# Side-chain preferences of a minibinder against 3-hydroxyacyl-[acyl-carrier-protein] dehydratase

The target was a bacterial 3-hydroxyacyl-[acyl-carrier-protein] dehydratase.

Target sequence: MSQDFRQLIPHRPPMLLVDDVLQWGPERIEARRTVRAGDPFVEYGELSDPALIECLAQTIAAGDAQHAREKGGRVVKGFLTGLTNLKFHARAKVGETIELEADCLRRMEGMGLFKAVARVGQRVLAEGTFKLYVDIDYSQSTSR

Starting binder sequence: SREIEFTPSFEILPDGSKVPTLVYKQDGRWTLIVLVVRPDGSDDLKKLEIPDPRGKTIRVRVGDHDVSVST

Predicted starting complex, target first:
Amino acid sequence: MSQDFRQLIPHRPPMLLVDDVLQWGPERIEARRTVRAGDPFVEYGELSDPALIECLAQTIAAGDAQHAREKGGRVVKGFLTGLTNLKFHARAKVGETIELEADCLRRMEGMGLFKAVARVGQRVLAEGTFKLYVDIDYSQSTSR
Amino acid sequence: SREIEFTPSFEILPDGSKVPTLVYKQDGRWTLIVLVVRPDGSDDLKKLEIPDPRGKTIRVRVGDHDVSVST
């Protein structure tokens, strides 16, 4: 059973595109998403490329939220500010489970730079460098 | 890539509602998806094609909320 990452990010169905977070920490996050028939981003039996990017972005957001919580904060706003070296190699089909992995390259003051990869087994689906900005509220945790 | 696609974001509004958004371009068309999740757990979802949002603010009504989206 994965940790309850749903307390860390605001996404909810049908826009919640991470099923489980298997490892989270300041340096590396691993998550999974099983592609289902009826998912709003499935076309012709495959998960669309924008949805795959969203899967990776949510994986990173969960990791950033955990990192903020460890420092006594809570993420209240977040967005993708940059995406470079993006490559799409393949797509995931309905029934396949995507392994979502992100490694932190650098963090400073609410910004994080991550190398992220999505794969099904040995088949790499997409990879890229993600820059995310998060706005963190420290007031609630410290007021207790 | 030159066909760079965008931009997940989210915000928590003053009333406590959570507003994740996704804007992306695919096949020359721009799509916006907005979810509003209220403190009582109720939600509203809207998915729509929008004009090119770059350098603009797109306003959309989702349930009883007006949501502004910029990229």

All complexes were modelled, and every binding outcome was a prediction drawn from them rather than a measurement.

## Round 1

Mutating binder isoleucine 4 to phenylalanine, lysine 18 to tyrosine and proline 20 to leucine weakened predicted binding. The first site lay in a loop and the others in strand 2. Neither design could be placed reliably on the target, so contacts offered no explanation.

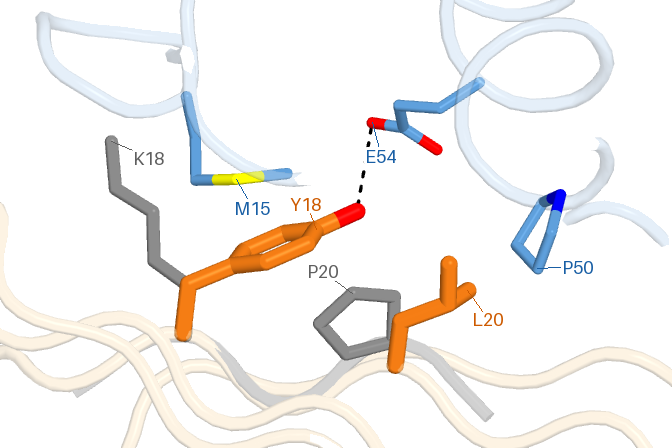
Lysine 18 to tyrosine and proline 20 to leucine near target Met15, Pro50 and Glu54, with the old binder overlaid on the new pose (old side chains gray, new orange, target blue). These views use one predicted model apiece and draw its polar contacts as dashes; the text goes by what most predictions agree on, which may be fewer bonds.

## Round 2

Changing phenylalanine 10 to methionine, tyrosine 24 to phenylalanine and serine 68 to threonine was predicted to be harmful. These mutations, in strands 1, 2 and 6, left the binding mode unresolved.

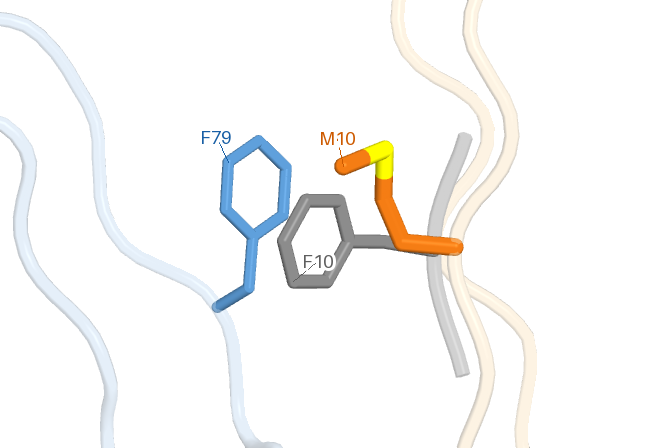
Phenylalanine 10 to methionine near target Phe79, with the old binder overlaid on the new pose.

## Round 3

A variant taking proline 8 to leucine and leucine 22 to arginine came out behind in the prediction. Larger side chains in strands 1 and 2 yielded no trustworthy placement to interpret.

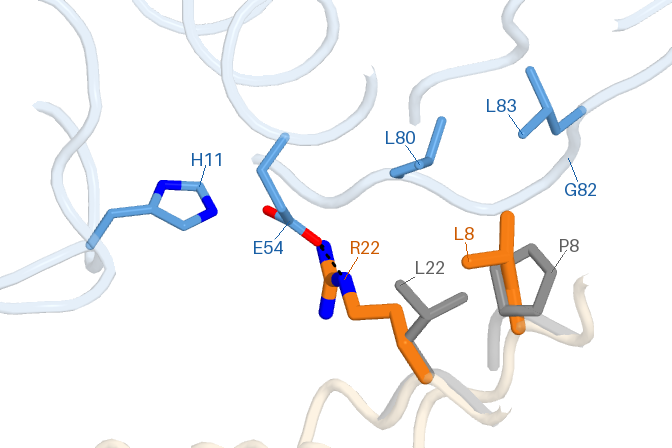
Proline 8 to leucine and leucine 22 to arginine near target His11, Glu54 and Leu80, with the old binder overlaid.

## Round 4

Predicted binding was weaker after mutating phenylalanine 10 to tyrosine, isoleucine 33 to glutamate and valine 37 to glutamate. Acidic groups replaced hydrophobic ones in strand 3, but the complex remained too uncertain to suggest a cause. The starting design remained the incumbent.

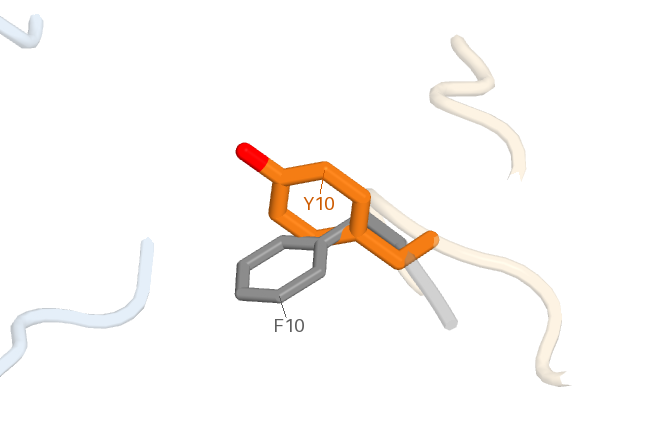
Phenylalanine 10 to tyrosine, with the old binder overlaid and no target residue near enough to draw.

## Round 5

The single mutation of leucine 35 to histidine made predicted binding far stronger, and this variant became the incumbent. The binder now adopted a well-defined position, with His35 in strand 3 resting against target loop residues Arg12 and Met15. A flat, polar ring may have suited this partly charged, partly hydrophobic surface better than an aliphatic branch.

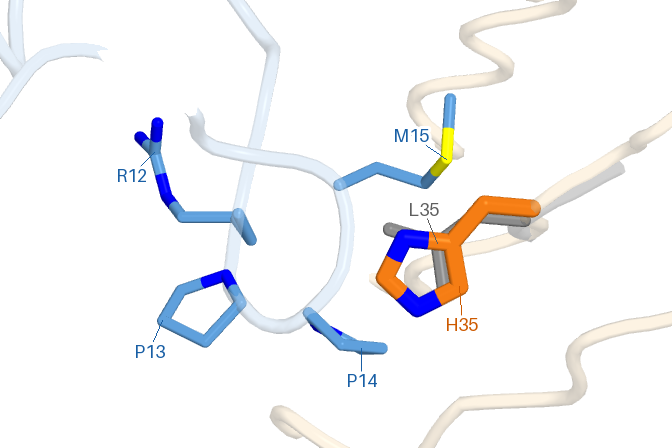
Leucine 35 to histidine beside target Arg12, Pro13, Pro14 and Met15.

## Round 6

Together, proline 8 to serine, phenylalanine 10 to glutamine and histidine 35 to asparagine were predicted to be harmful. Binder Ser8 exchanged packing against target Ala57 and Leu80 for a hydrogen bond to Glu54. Binder Gln10 lost target Val75 and Lys77, while the smaller Asn35 only grazed target Arg12 and Met15.

The backbone hydrogen bonds to target Gly78 and Leu80 survived, and binder Phe6 and Leu22 gained contacts with target Leu80 and Phe41, respectively. Losing the aromatic rings plausibly outweighed these gains, although no mutation was isolated.

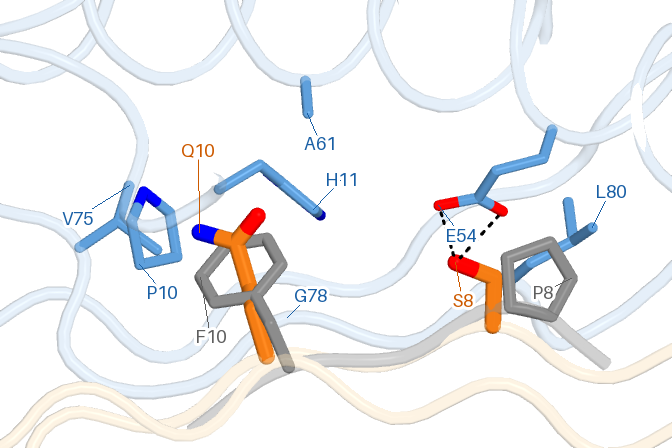
Phenylalanine 10 to glutamine and proline 8 to serine near target Pro10, His11, Glu54 and Leu80.

## Round 7

With phenylalanine 10 to isoleucine and lysine 18 to leucine, the design fell far behind in the prediction. In the incumbent, Phe10 had nestled among target Pro10, His11, Val75, Lys77 and Gly78, and binder Lys18 had lain against target Pro10 and Arg12. The variant could no longer be positioned with confidence.

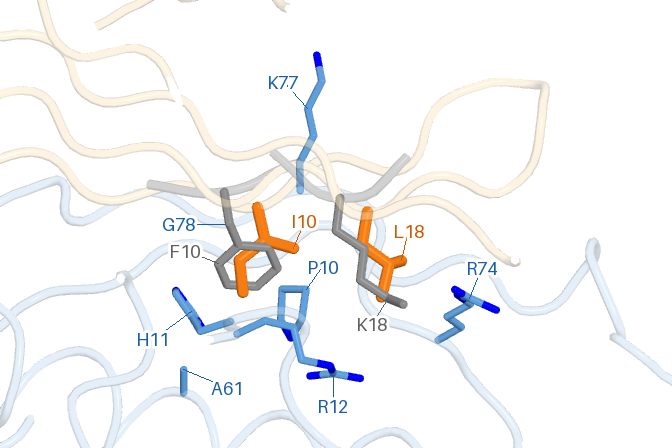
Phenylalanine 10 to isoleucine and lysine 18 to leucine near target Pro10, His11, Arg12 and Lys77.

## Round 8

Mutating leucine 22 to methionine was predicted to be harmless but brought no gain, and it was not kept. In strand 2, Leu22 had only brushed target Met15 and Glu54, whereas the longer methionine settled against both and reached Phe41 and Pro50. Binder Phe6 meanwhile lost target Leu83, which may have offset the fuller packing.

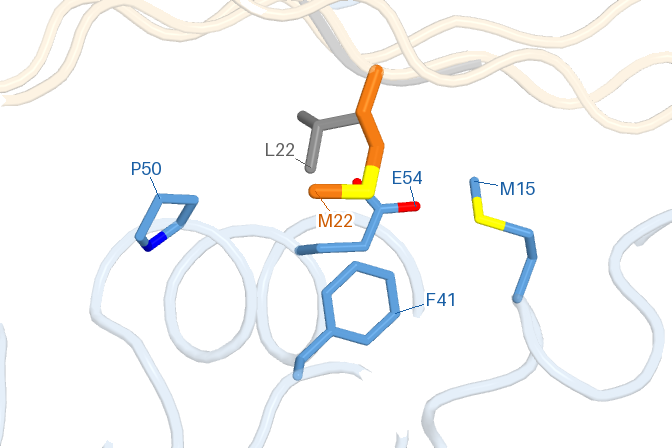
Leucine 22 to methionine among target Met15, Phe41, Pro50 and Glu54.

## Round 9

Changing glutamate 11 to serine, isoleucine 12 to leucine and leucine 45 to tyrosine left predicted binding much weaker. Binder Glu11 had touched target Lys77, binder Ile12 had paired its backbone with target Val76, and Leu45 in binder strand 4 had met target Met15. The variant had no dependable placement, so the damage could not be assigned.

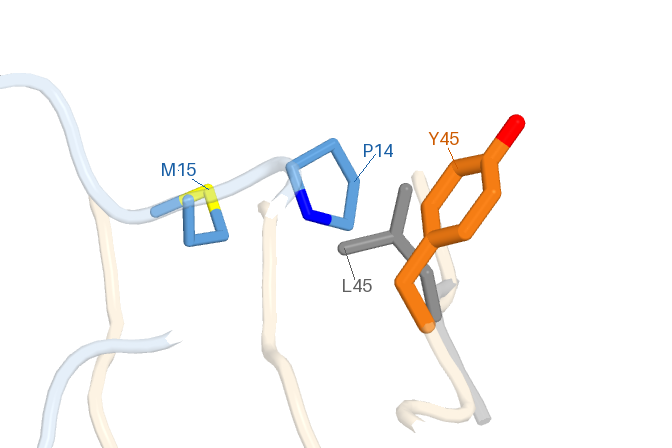
Leucine 45 to tyrosine near target Pro14 and Met15, with the variant overlaid on the earlier pose.

## Round 10

Lysine 18 to methionine came out behind in the prediction. The mutation removed a positive charge close to target Arg12, which might have seemed favorable. However, methionine kept only the contact with target Pro10, suggesting that lysine's packing against Arg12 was worth more than relief from repulsion.

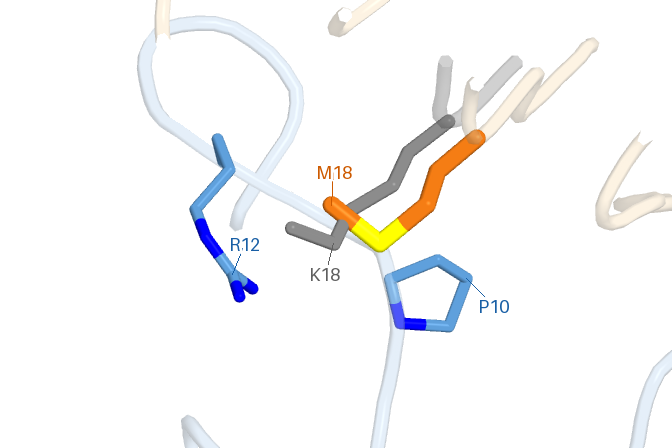
Lysine 18 to methionine beside target Pro10 and Arg12.

## Round 11

On its own, phenylalanine 10 to leucine was predicted to be very harmful. The binder lost its defined position, as it had in round 7. Leucine preserved hydrophobicity, so the site between target Pro10, His11 and the Val75 to Gly78 stretch probably favored the size and flatness of the ring.

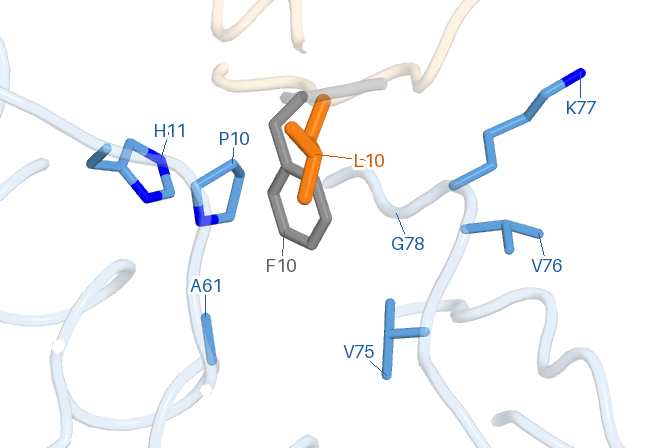
Phenylalanine 10 to leucine among target Pro10, His11, Ala61, Val75 and Gly78.

## Round 12

Mutating tyrosine 24 to valine weakened predicted binding sharply. Both side chains reached from strand 2 to target Pro50, so the contacts did not explain the loss. One possibility was that an aromatic face covered the proline ring more fully than a short, branched side chain.

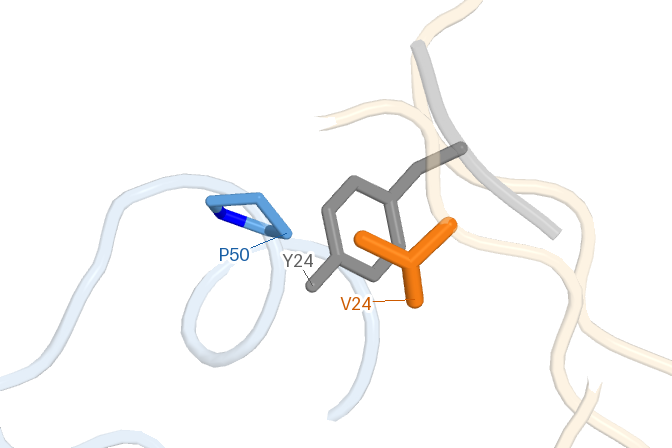
Tyrosine 24 to valine beside target Pro50.

## Round 13

Isoleucine 12 to threonine was predicted to be harmful. Threonine retained packing and backbone pairing with target Val76 and added a hydrogen bond to that residue's backbone. Neighboring contacts shifted: binder Phe10 lost target His11 and gained Val76, while binder Pro20 reached target Pro10. The added bond may not have repaid the disturbance around Phe10.

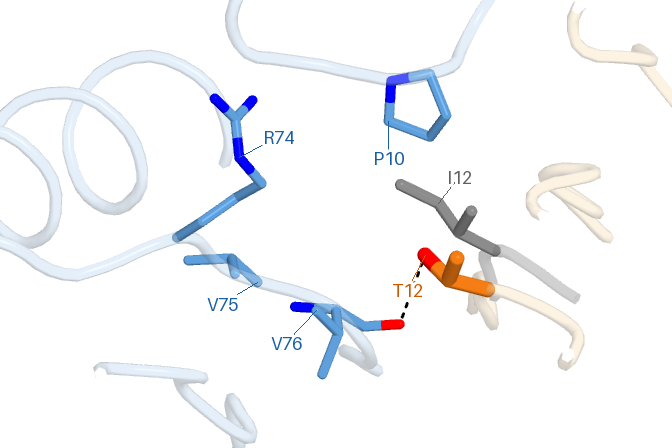
Isoleucine 12 to threonine near target Pro10, Arg74, Val75 and Val76.

## Round 14

Arginine 2 to glutamine, proline 20 to alanine and tyrosine 24 to phenylalanine together came out ahead in the prediction and were carried forward. Binder position 2, in a loop, made no lasting contact, while Ala20 and Phe24 preserved contacts with target His11 and Pro50, respectively. Elsewhere, binder Phe10 reached target Ala61, and binder His35 hydrogen-bonded to the backbone of target Arg12. Binder Ile12 shifted its packing from target Val76 to Pro10, and binder Leu45 lost target Met15.

Proline lacks a backbone amide hydrogen, so replacing it may have regularized strand 2. The mutations were not separated, however, and an earlier variant without this proline had fallen behind in round 1.

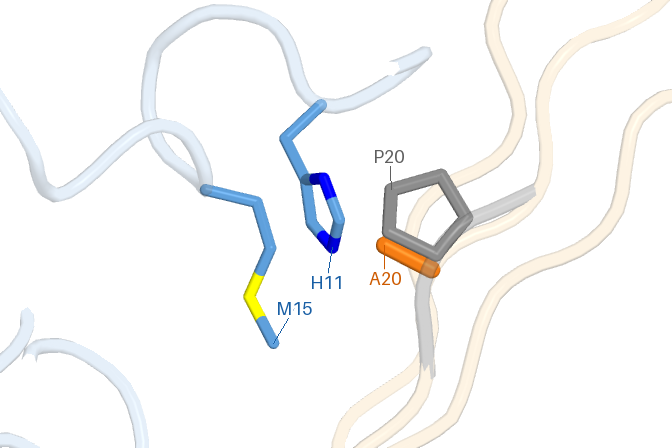
Proline 20 to alanine near target His11 and Met15.

## Round 15

Combining proline 8 to serine with leucine 22 to methionine was predicted to be helpful, and both entered the incumbent. Binder Ser8 gave up proline's packing but hydrogen-bonded to target Glu54 and stayed paired with Leu80. Where binder Leu22 had met only target Pro50, methionine also reached Met15, Phe41 and Glu54. Binder Phe6 traded target Leu86 and Phe88 for Glu54 and Leu80, and binder Thr7 bonded to the Leu80 backbone.

Met22 had earlier been neutral and Ser8 part of a losing combination, so the benefit may have depended on their pairing or on the round 14 background.

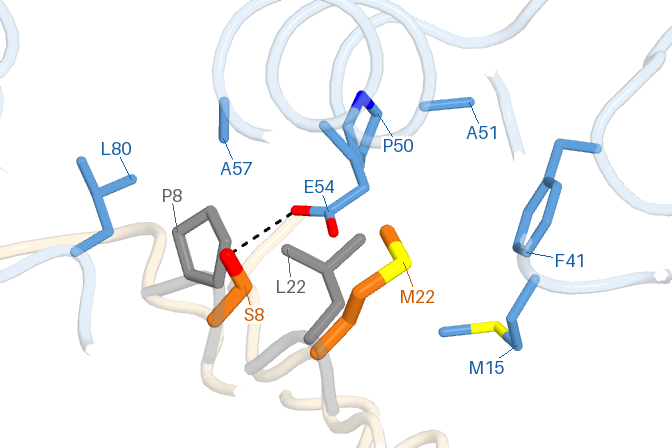
Proline 8 to serine and leucine 22 to methionine near target Met15, Phe41, Pro50, Glu54 and Leu80.

## Round 16

Changing isoleucine 12 to lysine left predicted binding about the same, and the incumbent stood. Lysine preserved both the contact with target Pro10 and the backbone bond to Val76. Its long aliphatic stem perhaps substituted for isoleucine in a way that the shorter threonine had not.

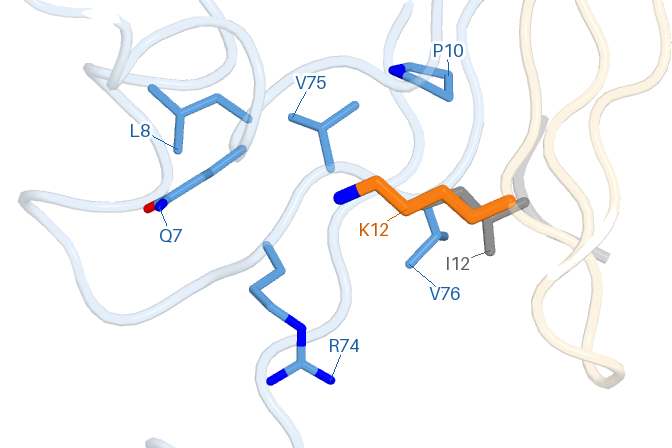
Isoleucine 12 to lysine near target Pro10, Arg74 and Val76.

## Round 17

Phenylalanine 6 to valine with histidine 35 to phenylalanine came out far behind in the prediction. In strand 1, Val6 held target Pro50 and Ile53 but fell short of Glu54 and Leu80. Binder Phe35 kept histidine's contacts with target Arg12, Pro14 and Met15, though without its polar nitrogens. Binder Lys18 and Met22 also lost target Arg12 and Met15, respectively. The contacts pointed toward position 6, but either mutation could have been responsible.

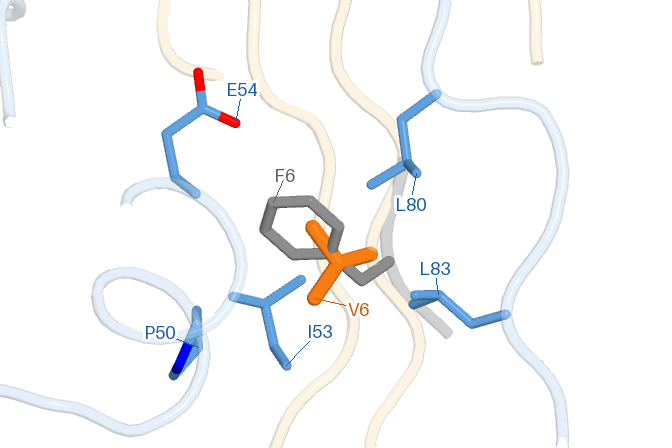
Phenylalanine 6 to valine among target Pro50, Ile53, Glu54, Leu80 and Leu83.

## Round 18

Serine 9 to arginine and glutamate 11 to lysine were together predicted to be harmless, though neither was retained. These strand 1 positions still touched target Phe79 and Lys77, respectively. The charge reversal removed a salt bridge with Lys77, which therefore appeared dispensable.

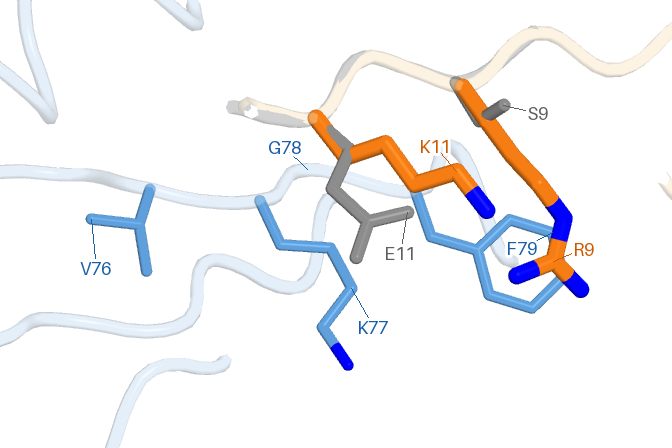
Glutamate 11 to lysine and serine 9 to arginine along target Val76 to Phe79.

## Round 19

A variant with glutamate 11 to serine, alanine 20 to isoleucine and glutamine 26 to arginine drew level in the prediction and did not displace the incumbent. Binder Ser11 gave up the salt bridge with target Lys77, and the bulkier Ile20 touched target His11 as well as Met15. Binder Arg26 formed a salt bridge with target Glu43 but approached the like-charged Arg91, while binder His35 lost target Pro14. Gains and losses may have cancelled.

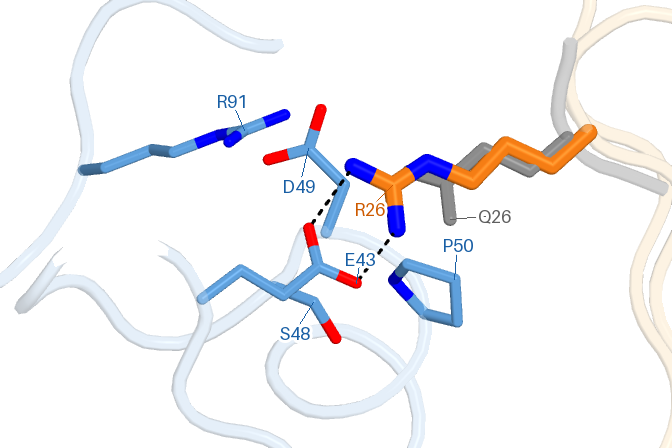
Glutamine 26 to arginine near target Glu43, Pro50 and Arg91.

## What the predictions favored

The best design was the round 15 incumbent, whose predicted binding was far stronger than that of the start. It carried Gln2, Ser8, Ala20, Met22, Phe24 and His35 as its mutations, and its interface was modelled with confidence.

Final binder sequence: SQEIEFTSSFEILPDGSKVATMVFKQDGRWTLIVHVVRPDGSDDLKKLEIPDPRGKTIRVRVGDHDVSVST

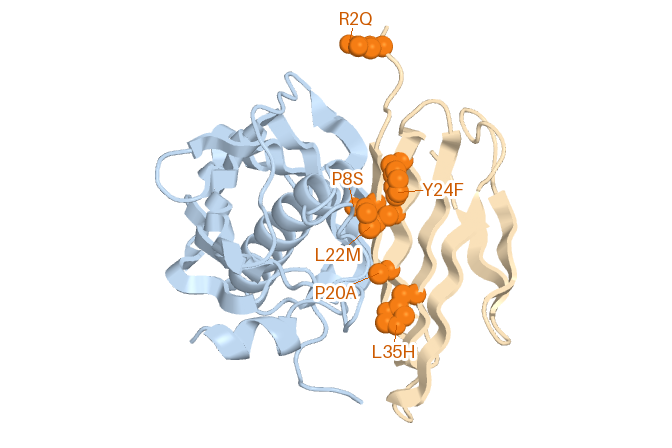
The final complex, with the target pale blue, the binder pale orange and side chains that differ from the start as orange spheres.

The predictions favored a binder whose first strand paired through the backbone at positions 8, 10 and 12 with target Leu80, Gly78 and Val76. The clearest side-chain preferences were phenylalanine at binder position 10 beside target Pro10 and His11, an aromatic ring at 24 against target Pro50, histidine at 35 against target Arg12 and Met15, and lysine at 18 despite the nearby positive charge. Support for a large hydrophobic residue at 6, a small hydrogen-bond donor at 8, alanine at 20 and methionine at 22 came only from combined mutations.

Binder positions 9, 11 and 12 tolerated long, basic side chains. The predictions argued against aliphatic replacements for the rings at 10 and 24, against threonine at 12 and against methionine at 18. An added hydrogen bond or salt bridge did not by itself ensure stronger predicted binding.